# Varying a minibinder against a Bacteroidota ATPase domain protein

Target sequence: MNYIYNIHKTMVEENIILVYEGEFTQEITKAVLSMAEKKLDSKGEESNIKRKVFNVMVECLQNICKHSEALSVPNERKAIFMIGSEEDCYIITSGNMIANKDIQGLSEKLEKINSLDKDGLKNFYKELIQNNEMSDKGGAGLGFVDIARKSGQKLEYNFEKVDSEYSFFSFKSKIARISE

Starting binder sequence: GFELKAFRKDGELKVKVKDAKGNVFTFIEDDDDGTLFFEPFDNLDFLLSFSDELRRQVYEAASDYKENE

Backbone model:
């Protein structure tokens, strides 16, 4: 019985605003966005900050949905989405299964993004837009580049091997907020 | 297809998008970083279904507008 109390304590201690674990249907995804938007509204956030957080959430959720649709085994479609806060930022975290064969390509793209400064990210985004060859699952990484540009910080990620075919991909981004 | 129009209102660069059903959506360019924000938060069905091709067209419409400004 202590598990629910420990979850509650963790959410309070880590300033977790919302978490969903399960399969992400269109309806669940819309519900998650709606709840997160209401929580941001209740904080009285500046319009520009709400736009950034909301757009980053949409990119993360689209990636979850697209990767989950590609998996052939239903239980492999379970994913997690979380939004929380630290002192002066919002933390948007997601996790989903990815095929091991796709890890190197995604890792190389994320490392490329993390190697670029603000102007480099702008030019890389332009390069990806001009190339009609998109990566599998809804993009050549346009979402990740856009997240990096809006965040202004390096993207954090990890791959945890699950078996010979799949790994768990974890992703985290930070969106600065203006405090008074 | 989509019909796209870039314009500037009150100093902000925007791209209005109209789909085949007549739904209208707006993207706004951020003054600081030049990224495009999806404006209408009320149309969640559109937000979850728009494609990388639409992203490309919006970017190109904004870029073409700025080039001819």
């Amino acid at each position: 019985m202590n598990y629910i109390y420990n979850i509650h304590k963790t959410m309070v201690e880590e300033n977790i605003i919302l978490v969903y674990e399960g399969e992400f249907t269109q309806e669940i995804t819309k519900a998650v966005l709606s709840m997160a938007e209401k929580k941001l509204d209740s904080k009285g956030e500046e319009s520009n900050i709400k736009r950034k957080v909301f757009n980053v959430m949409v990119e993360c959720l689209q990636n979850i949905c697209k990767h989950s649709e590609a998996l052939s085994v239903p239980n492999e479609r379970k994913a997690i989405f979380m939004i929380g806060s630290e002192e002066d930022c919002y933390i948007i975290t997601s996790g989903n299964m990815i095929a091991n064969k796709d890890i190197q390509g995604l890792s190389e793209k994320l490392e490329k993004i993390n190697s670029l400064d603000k102007d480099g990210l702008k030019n890389f985004y332009k390069e990806l837009i001009q190339n009609n060859e998109m990566s599998d699952k809804g993009g050549a990484g346009l979402g990740f580049v856009d997240i990096a540009r809006k965040s202004g910080q390096k993207l954090e990620y990890n791959f945890e091997k699950v078996d010979s075919e799949y790994s768990f991909f974890s992703f985290k981004s930070k969106i600065a907020r203006i405090s008074e | 297809g989509f019909e796209l129009k870039a314009f500037r209102k009150d100093g902000e660069l925007k791209v209005k998008v109209k789909d085949a059903k007549g739904n209208v959506f707006t993207f706004i360019e951020d003054d600081d970083d030049g990224t495009l924000f999806f404006e209408p938060f009320d149309n969640l069905d559109f937000l979850l279904s728009f494609s990388d091709e639409l992203r490309r067209q919006v970017y190109e419409a904004a870029s073409d507008y700025k080039e001819n400004e």

The target is a histidine kinase/HSP90-like ATPase domain-containing protein from Bacteroidota, possibly a single domain of it. Its mostly helical site combines basic residues (Lys30, Arg51, Arg149, Lys150), acidic ones (Glu59, Asp146) and hydrophobic surfaces (Phe54, Val58, Ile129, Leu142). The 69-residue minibinder meets it with its fourth strand, two helices and neighboring loops.

All structures and binding changes described here are computational predictions, not observations. Each variant is built on the parent sequence, meaning the best design so far, and is compared with it.

## The third strand and the loop beside target Phe54

D30N removes the charge from binder Asp30, which only grazes target Asn48 and Lys52. The prediction flags it as probably indistinguishable from the parent sequence, which stays. Asn30 has no lasting target contact, suggesting that this peripheral charge contributes little.

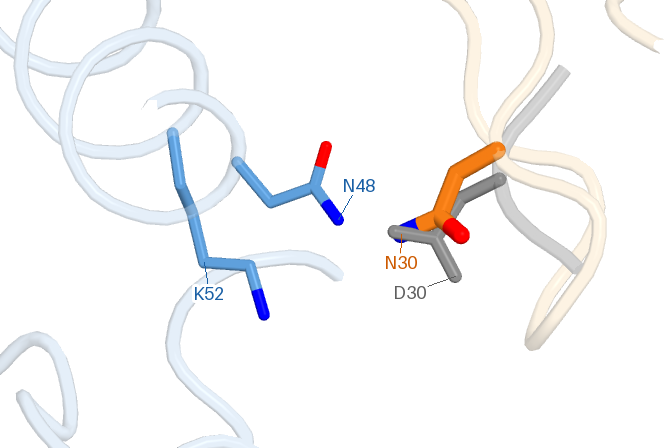
D30N near target Asn48 and Lys52, with the old side chain gray, the new one orange and target residues blue. The close-ups each come from a single predicted structure, whose polar contacts are dashed; the description keeps to bonds found in a majority of the models.

F41Y adds a hydroxyl to binder Phe41, a loop residue resting against target Phe54. Under F41Y, predicted binding is essentially unaffected, and the change is not kept. Tyr41 still meets Phe54 and also reaches target Glu37, so the hydroxyl seems tolerated without being useful.

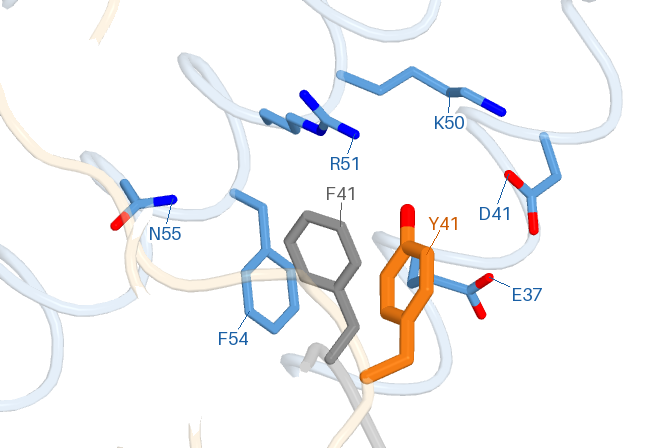
F41Y with target Glu37, Arg51 and Phe54.

## The second helix and its approach

R55K and R56K replace neighboring arginines in the binder's second helix. Arg55 forms a salt bridge with target Glu59 and a hydrogen bond to Gln62, but lies near the like charge of Lys66. Arg56 touches target Ile129 and hydrogen-bonds to Asn132. This variant gains predicted affinity and becomes the parent sequence. Lys55 bridges target Glu59 and Asp146 and lies against Leu142, while Lys56 meets target Ile129 and Met134. Lysine may fit better between the acids, though this pair alone cannot show which change helps.

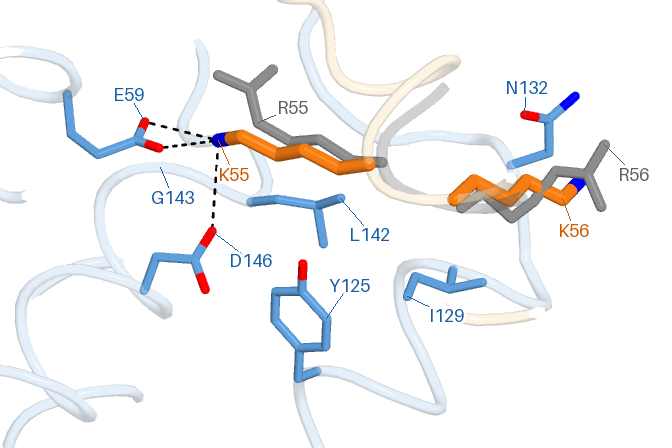
R55K and R56K with target Glu59, Ile129, Asn132, Leu142 and Asp146.

K56R restores arginine where binder Lys56 touches target Ile129 and Met134. It is flagged as probably tighter than the parent sequence in the model and is carried forward. Arg56 keeps the Ile129 contact, and binder Asp33 now touches target Lys118, but the contacts do not clearly explain the gain. Since only R55K now differs from the start, the earlier benefit appears to belong to Lys55.

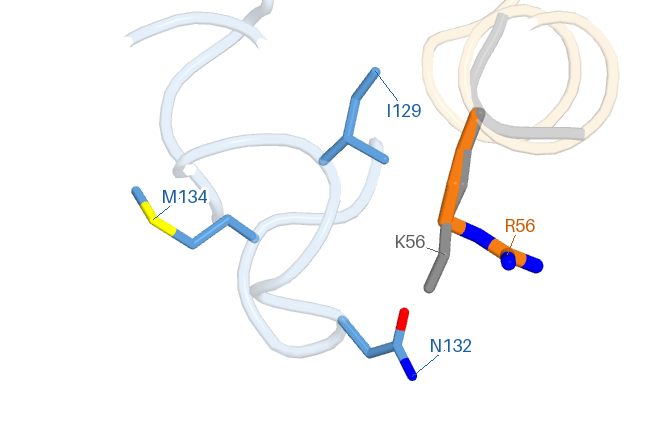
K56R with target Ile129, Asn132 and Met134.

L47Y, F50K and D52R span the binder's first helix, the following loop and the second helix. Leu47 touches target Lys30 and Leu33, Phe50 covers target Val58, Glu59 and Gln62, and Asp52 hydrogen-bonds to the backbone of target Leu142. Under these changes, computed binding is worse, and they are dropped. Tyr47 meets target Val58 and Arg52 bonds to the backbone of target Glu133, but Lys50 finds no stable partner. Lost aromatic packing is a plausible cost, although no single change can be blamed.

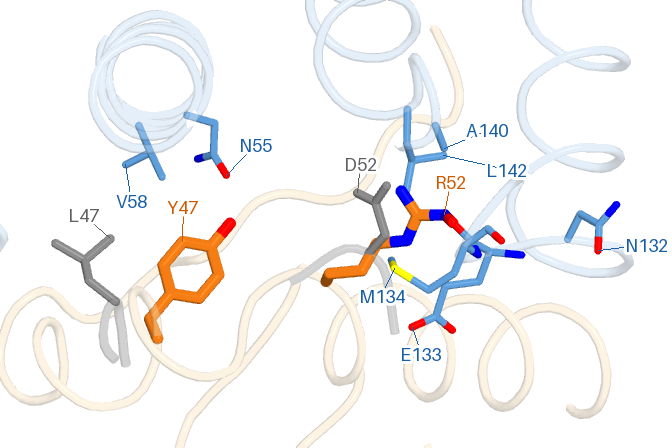
D52R and L47Y with target Val58, Glu133, Met134 and Leu142.

## Around target Phe54 and Glu59

F41H puts a smaller, more polar ring where binder Phe41 now contacts target Glu37 and Phe54. The F41H variant is predicted to lose affinity, so phenylalanine stays. His41 makes no persistent contact, and binder Leu47 loses target Lys30 and Leu33. The cost may come from loosening the loop and the first helix together.

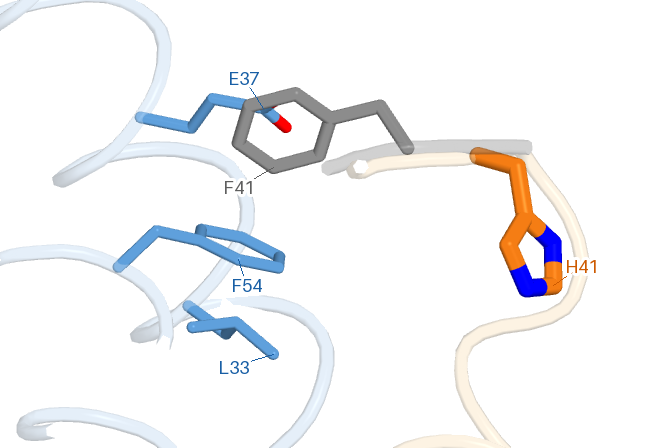
F41H with target Leu33, Glu37 and Phe54.

I28Q, P40Q and K55W alter binder Ile28, a third-strand residue brushing target Arg51; Pro40, a loop residue against target Phe54; and Lys55, between target Glu59 and Asp146. The prediction flags this set as probably far looser than the parent sequence, and it is discarded. The binder shifts position. Gln28 remains marginal, Gln40 loses contact, and Trp55 offers a hydrogen bond to Glu59 in place of the salt bridges. A bulky neutral ring likely suits that acidic spot poorly, but losing the proline may also matter.

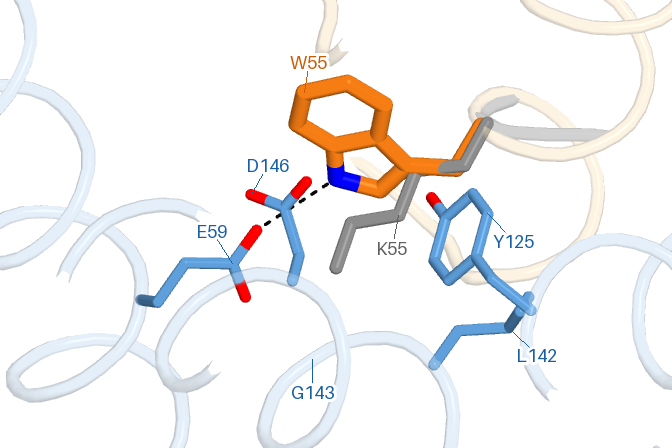
K55W with target Glu59, Tyr125, Leu142 and Asp146.

I28T, F41P and E60Y change binder Ile28, still at the fringe of target Arg51; Phe41, against target Glu37 and Phe54; and Glu60, which just reaches target Ile129 from the second helix. Under this combination, modelled binding is better, and all three enter the parent sequence. Thr28 stays marginal and Pro41 has no consistent contact here. Tyr60 settles against target Ile129, while binder Arg56 gains hydrogen bonds to the Ile129 backbone and target Asn132. Closer helix packing may offset the missing ring, or proline may stiffen the loop, but the contributions are not separated.

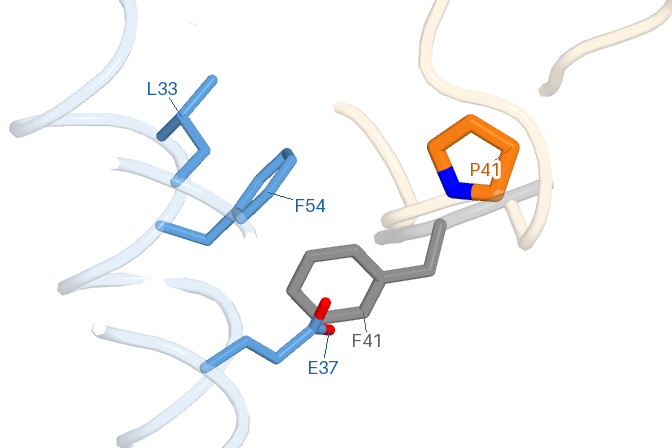
F41P with target Leu33, Glu37 and Phe54.

## Across the fourth strand and the helices

F37H, L47S and D52L come together. In the binder's fourth strand, Phe37 lies among target Arg51, Lys52, Asn55 and Lys150. Leu47 touches target Lys30, Leu33 and Val58, and Asp52 bonds to the target Leu142 backbone, close to the like charge of Asp136. The variant loses computed affinity and is set aside. His37 keeps the same neighbors, but Ser47 only skims Lys30 and Leu52 hardly reaches Leu142. Serine's small size and leucine's lack of a hydrogen-bonding side chain are both possible causes.

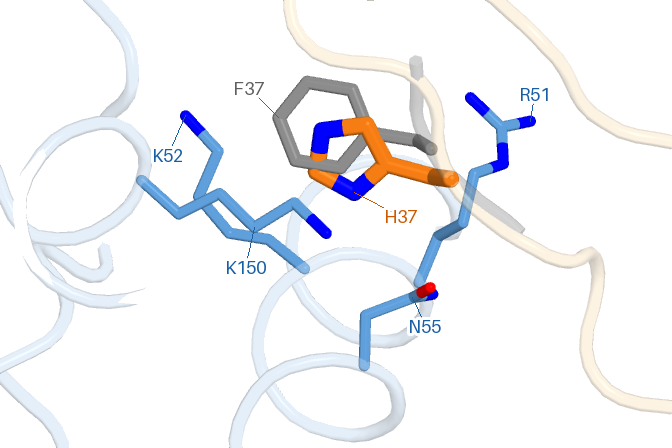
F37H with target Arg51, Lys52, Asn55 and Lys150.

D33E, D52L and K55A replace three charged binder residues. Asp33, in a loop, touches target Lys118 and bonds through its backbone to Arg149. Asp52 holds target Leu142, and Lys55 pairs with target Glu59 and Asp146. The model flags the variant as probably much looser, so the parent sequence stands. Glu33 and Ala55 make only glancing contacts, and Leu52 rests on target Met134. Another large drop accompanies removal of Lys55, which suggests that its salt bridges matter without isolating them.

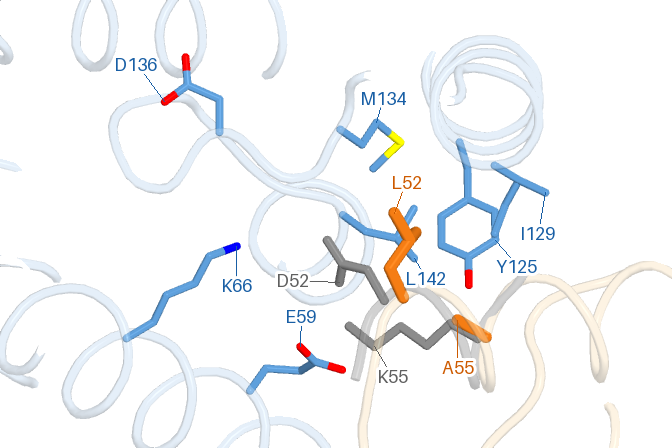
K55A and D52L with target Glu59, Met134, Asp136 and Leu142.

## The fourth strand and the loops beyond it

E39D shortens binder Glu39, a loop residue salt-bridged to target Arg51. Under E39D, binding is expected to stay about the same, and glutamate is retained. Asp39 makes the same bridge, so either length of acid appears to serve.

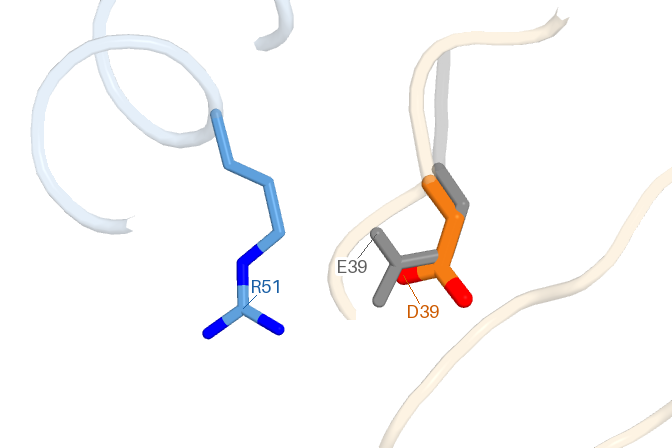
E39D with target Arg51.

F38I changes binder Phe38, a strand residue that leans on target Phe54 and hydrogen-bonds through its backbone to Asn55. The F38I variant gains predicted affinity and becomes the parent sequence. Ile38 preserves both interactions, so the contacts alone do not explain the gain. Its beta-branched side chain may favor the strand conformation or fit Phe54 more snugly.

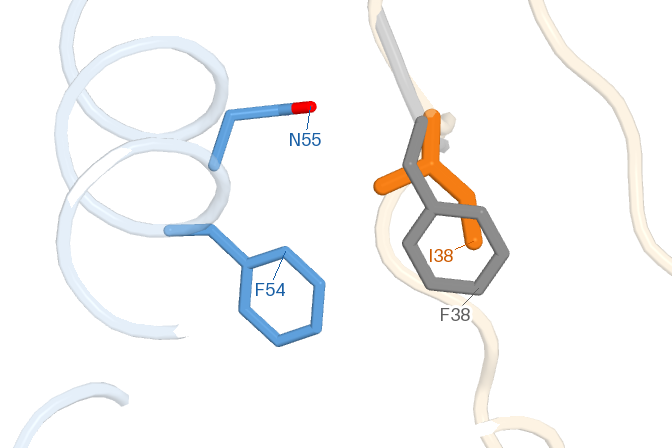
F38I with target Phe54 and Asn55.

S51Y enlarges binder Ser51, a loop residue with no regular target partner. It is flagged as probably looser than the parent sequence in the model and is not kept. Tyr51 reaches target Val58 and Gln62, but binder Phe46 loses target Phe54 and binder Leu47 loses target Lys30. The ring may make its contacts at the expense of the first helix.

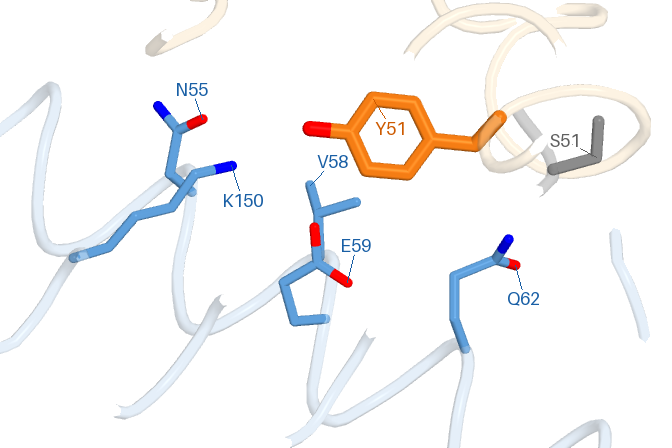
S51Y with target Asn55, Val58, Glu59 and Gln62.

P40D introduces an acid where binder Pro40 sits against target Arg51 and Phe54. Under P40D, predicted binding is worse, and proline stays. Asp40 forms no lasting contact despite the nearby arginine, and binder Ile38 loses Phe54. As with the earlier glutamine, a polar side chain probably cannot replace proline's rigid, nonpolar ring.

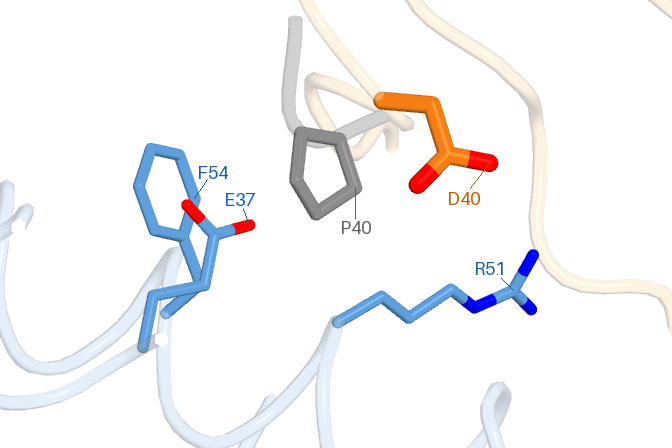
P40D with target Glu37, Arg51 and Phe54.

F37G removes the side chain of binder Phe37 from among target Arg51, Lys52, Asn55 and Lys150. The F37G variant roughly keeps its computed affinity, leaving the parent sequence unchanged. Gly37 scarcely meets the target, but binder Thr28 now contacts target Arg51 and binder Asp30 forms a salt bridge with target Lys52. These may compensate, or the ring may contribute less than its contacts suggest.

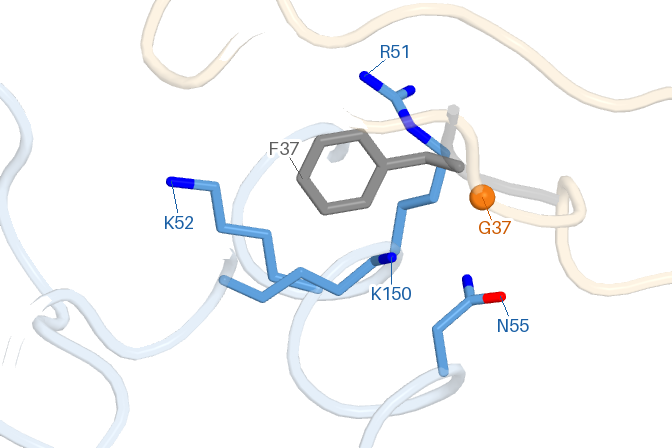
F37G with target Arg51, Lys52, Asn55 and Lys150.

I38S places a small polar residue where binder Ile38 touches target Phe54 and bonds to Asn55. The prediction flags it as probably looser than the parent sequence, so isoleucine remains. Ser38 keeps the backbone hydrogen bond but loses Phe54, suggesting a need for the hydrophobic contact that both phenylalanine and isoleucine supply.

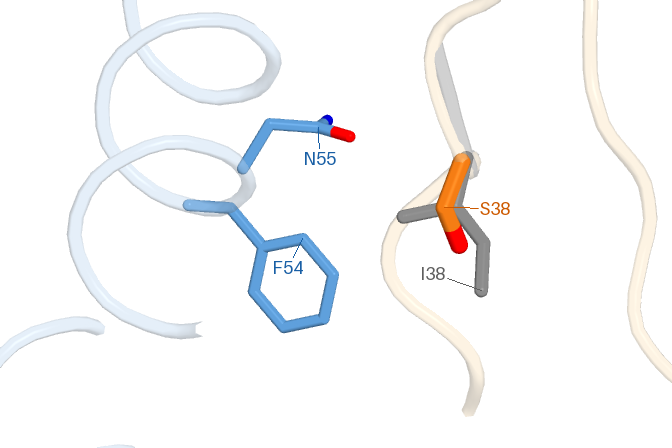
I38S with target Phe54 and Asn55.

## The whole interface

The best design of the series carries I28T, F38I, F41P, R55K and E60Y, and is predicted to bind far better than the start.

Final binder sequence: GFELKAFRKDGELKVKVKDAKGNVFTFTEDDDDGTLFIEPPDNLDFLLSFSDELKRQVYYAASDYKENE

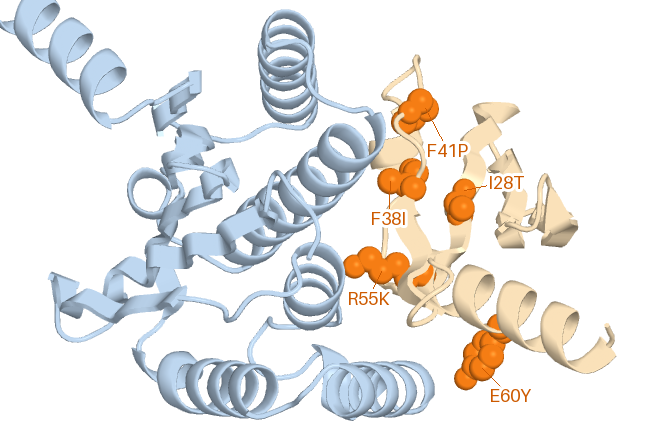
The final complex, with the target pale blue, the binder pale orange and the side chains that differ from the start shown as orange spheres.

In the binder's second helix, the predictions favor lysine at 55, between target Glu59 and Asp146, and arginine at 56, beside target Ile129 and Asn132. Binder Tyr59 and Tyr60 also cover Ile129, although Tyr60 is supported only together with Thr28 and Pro41.

Against target Phe54, they favor a branched hydrophobic residue at binder position 38, its backbone bonded to target Asn55, and proline at 40. Either acid at binder position 39 pairs with target Arg51. Evidence from combined changes also supports keeping binder Leu47 and Phe50 for hydrophobic packing, and Asp52 for its bond to the target backbone. The binder's charge at 30 and ring at 37 appear dispensable.

The models disfavor serine at binder position 38, aspartate at 40, histidine at 41 and a bulky tyrosine at 51. The largest predicted losses come with combinations that remove the positive charge at 55.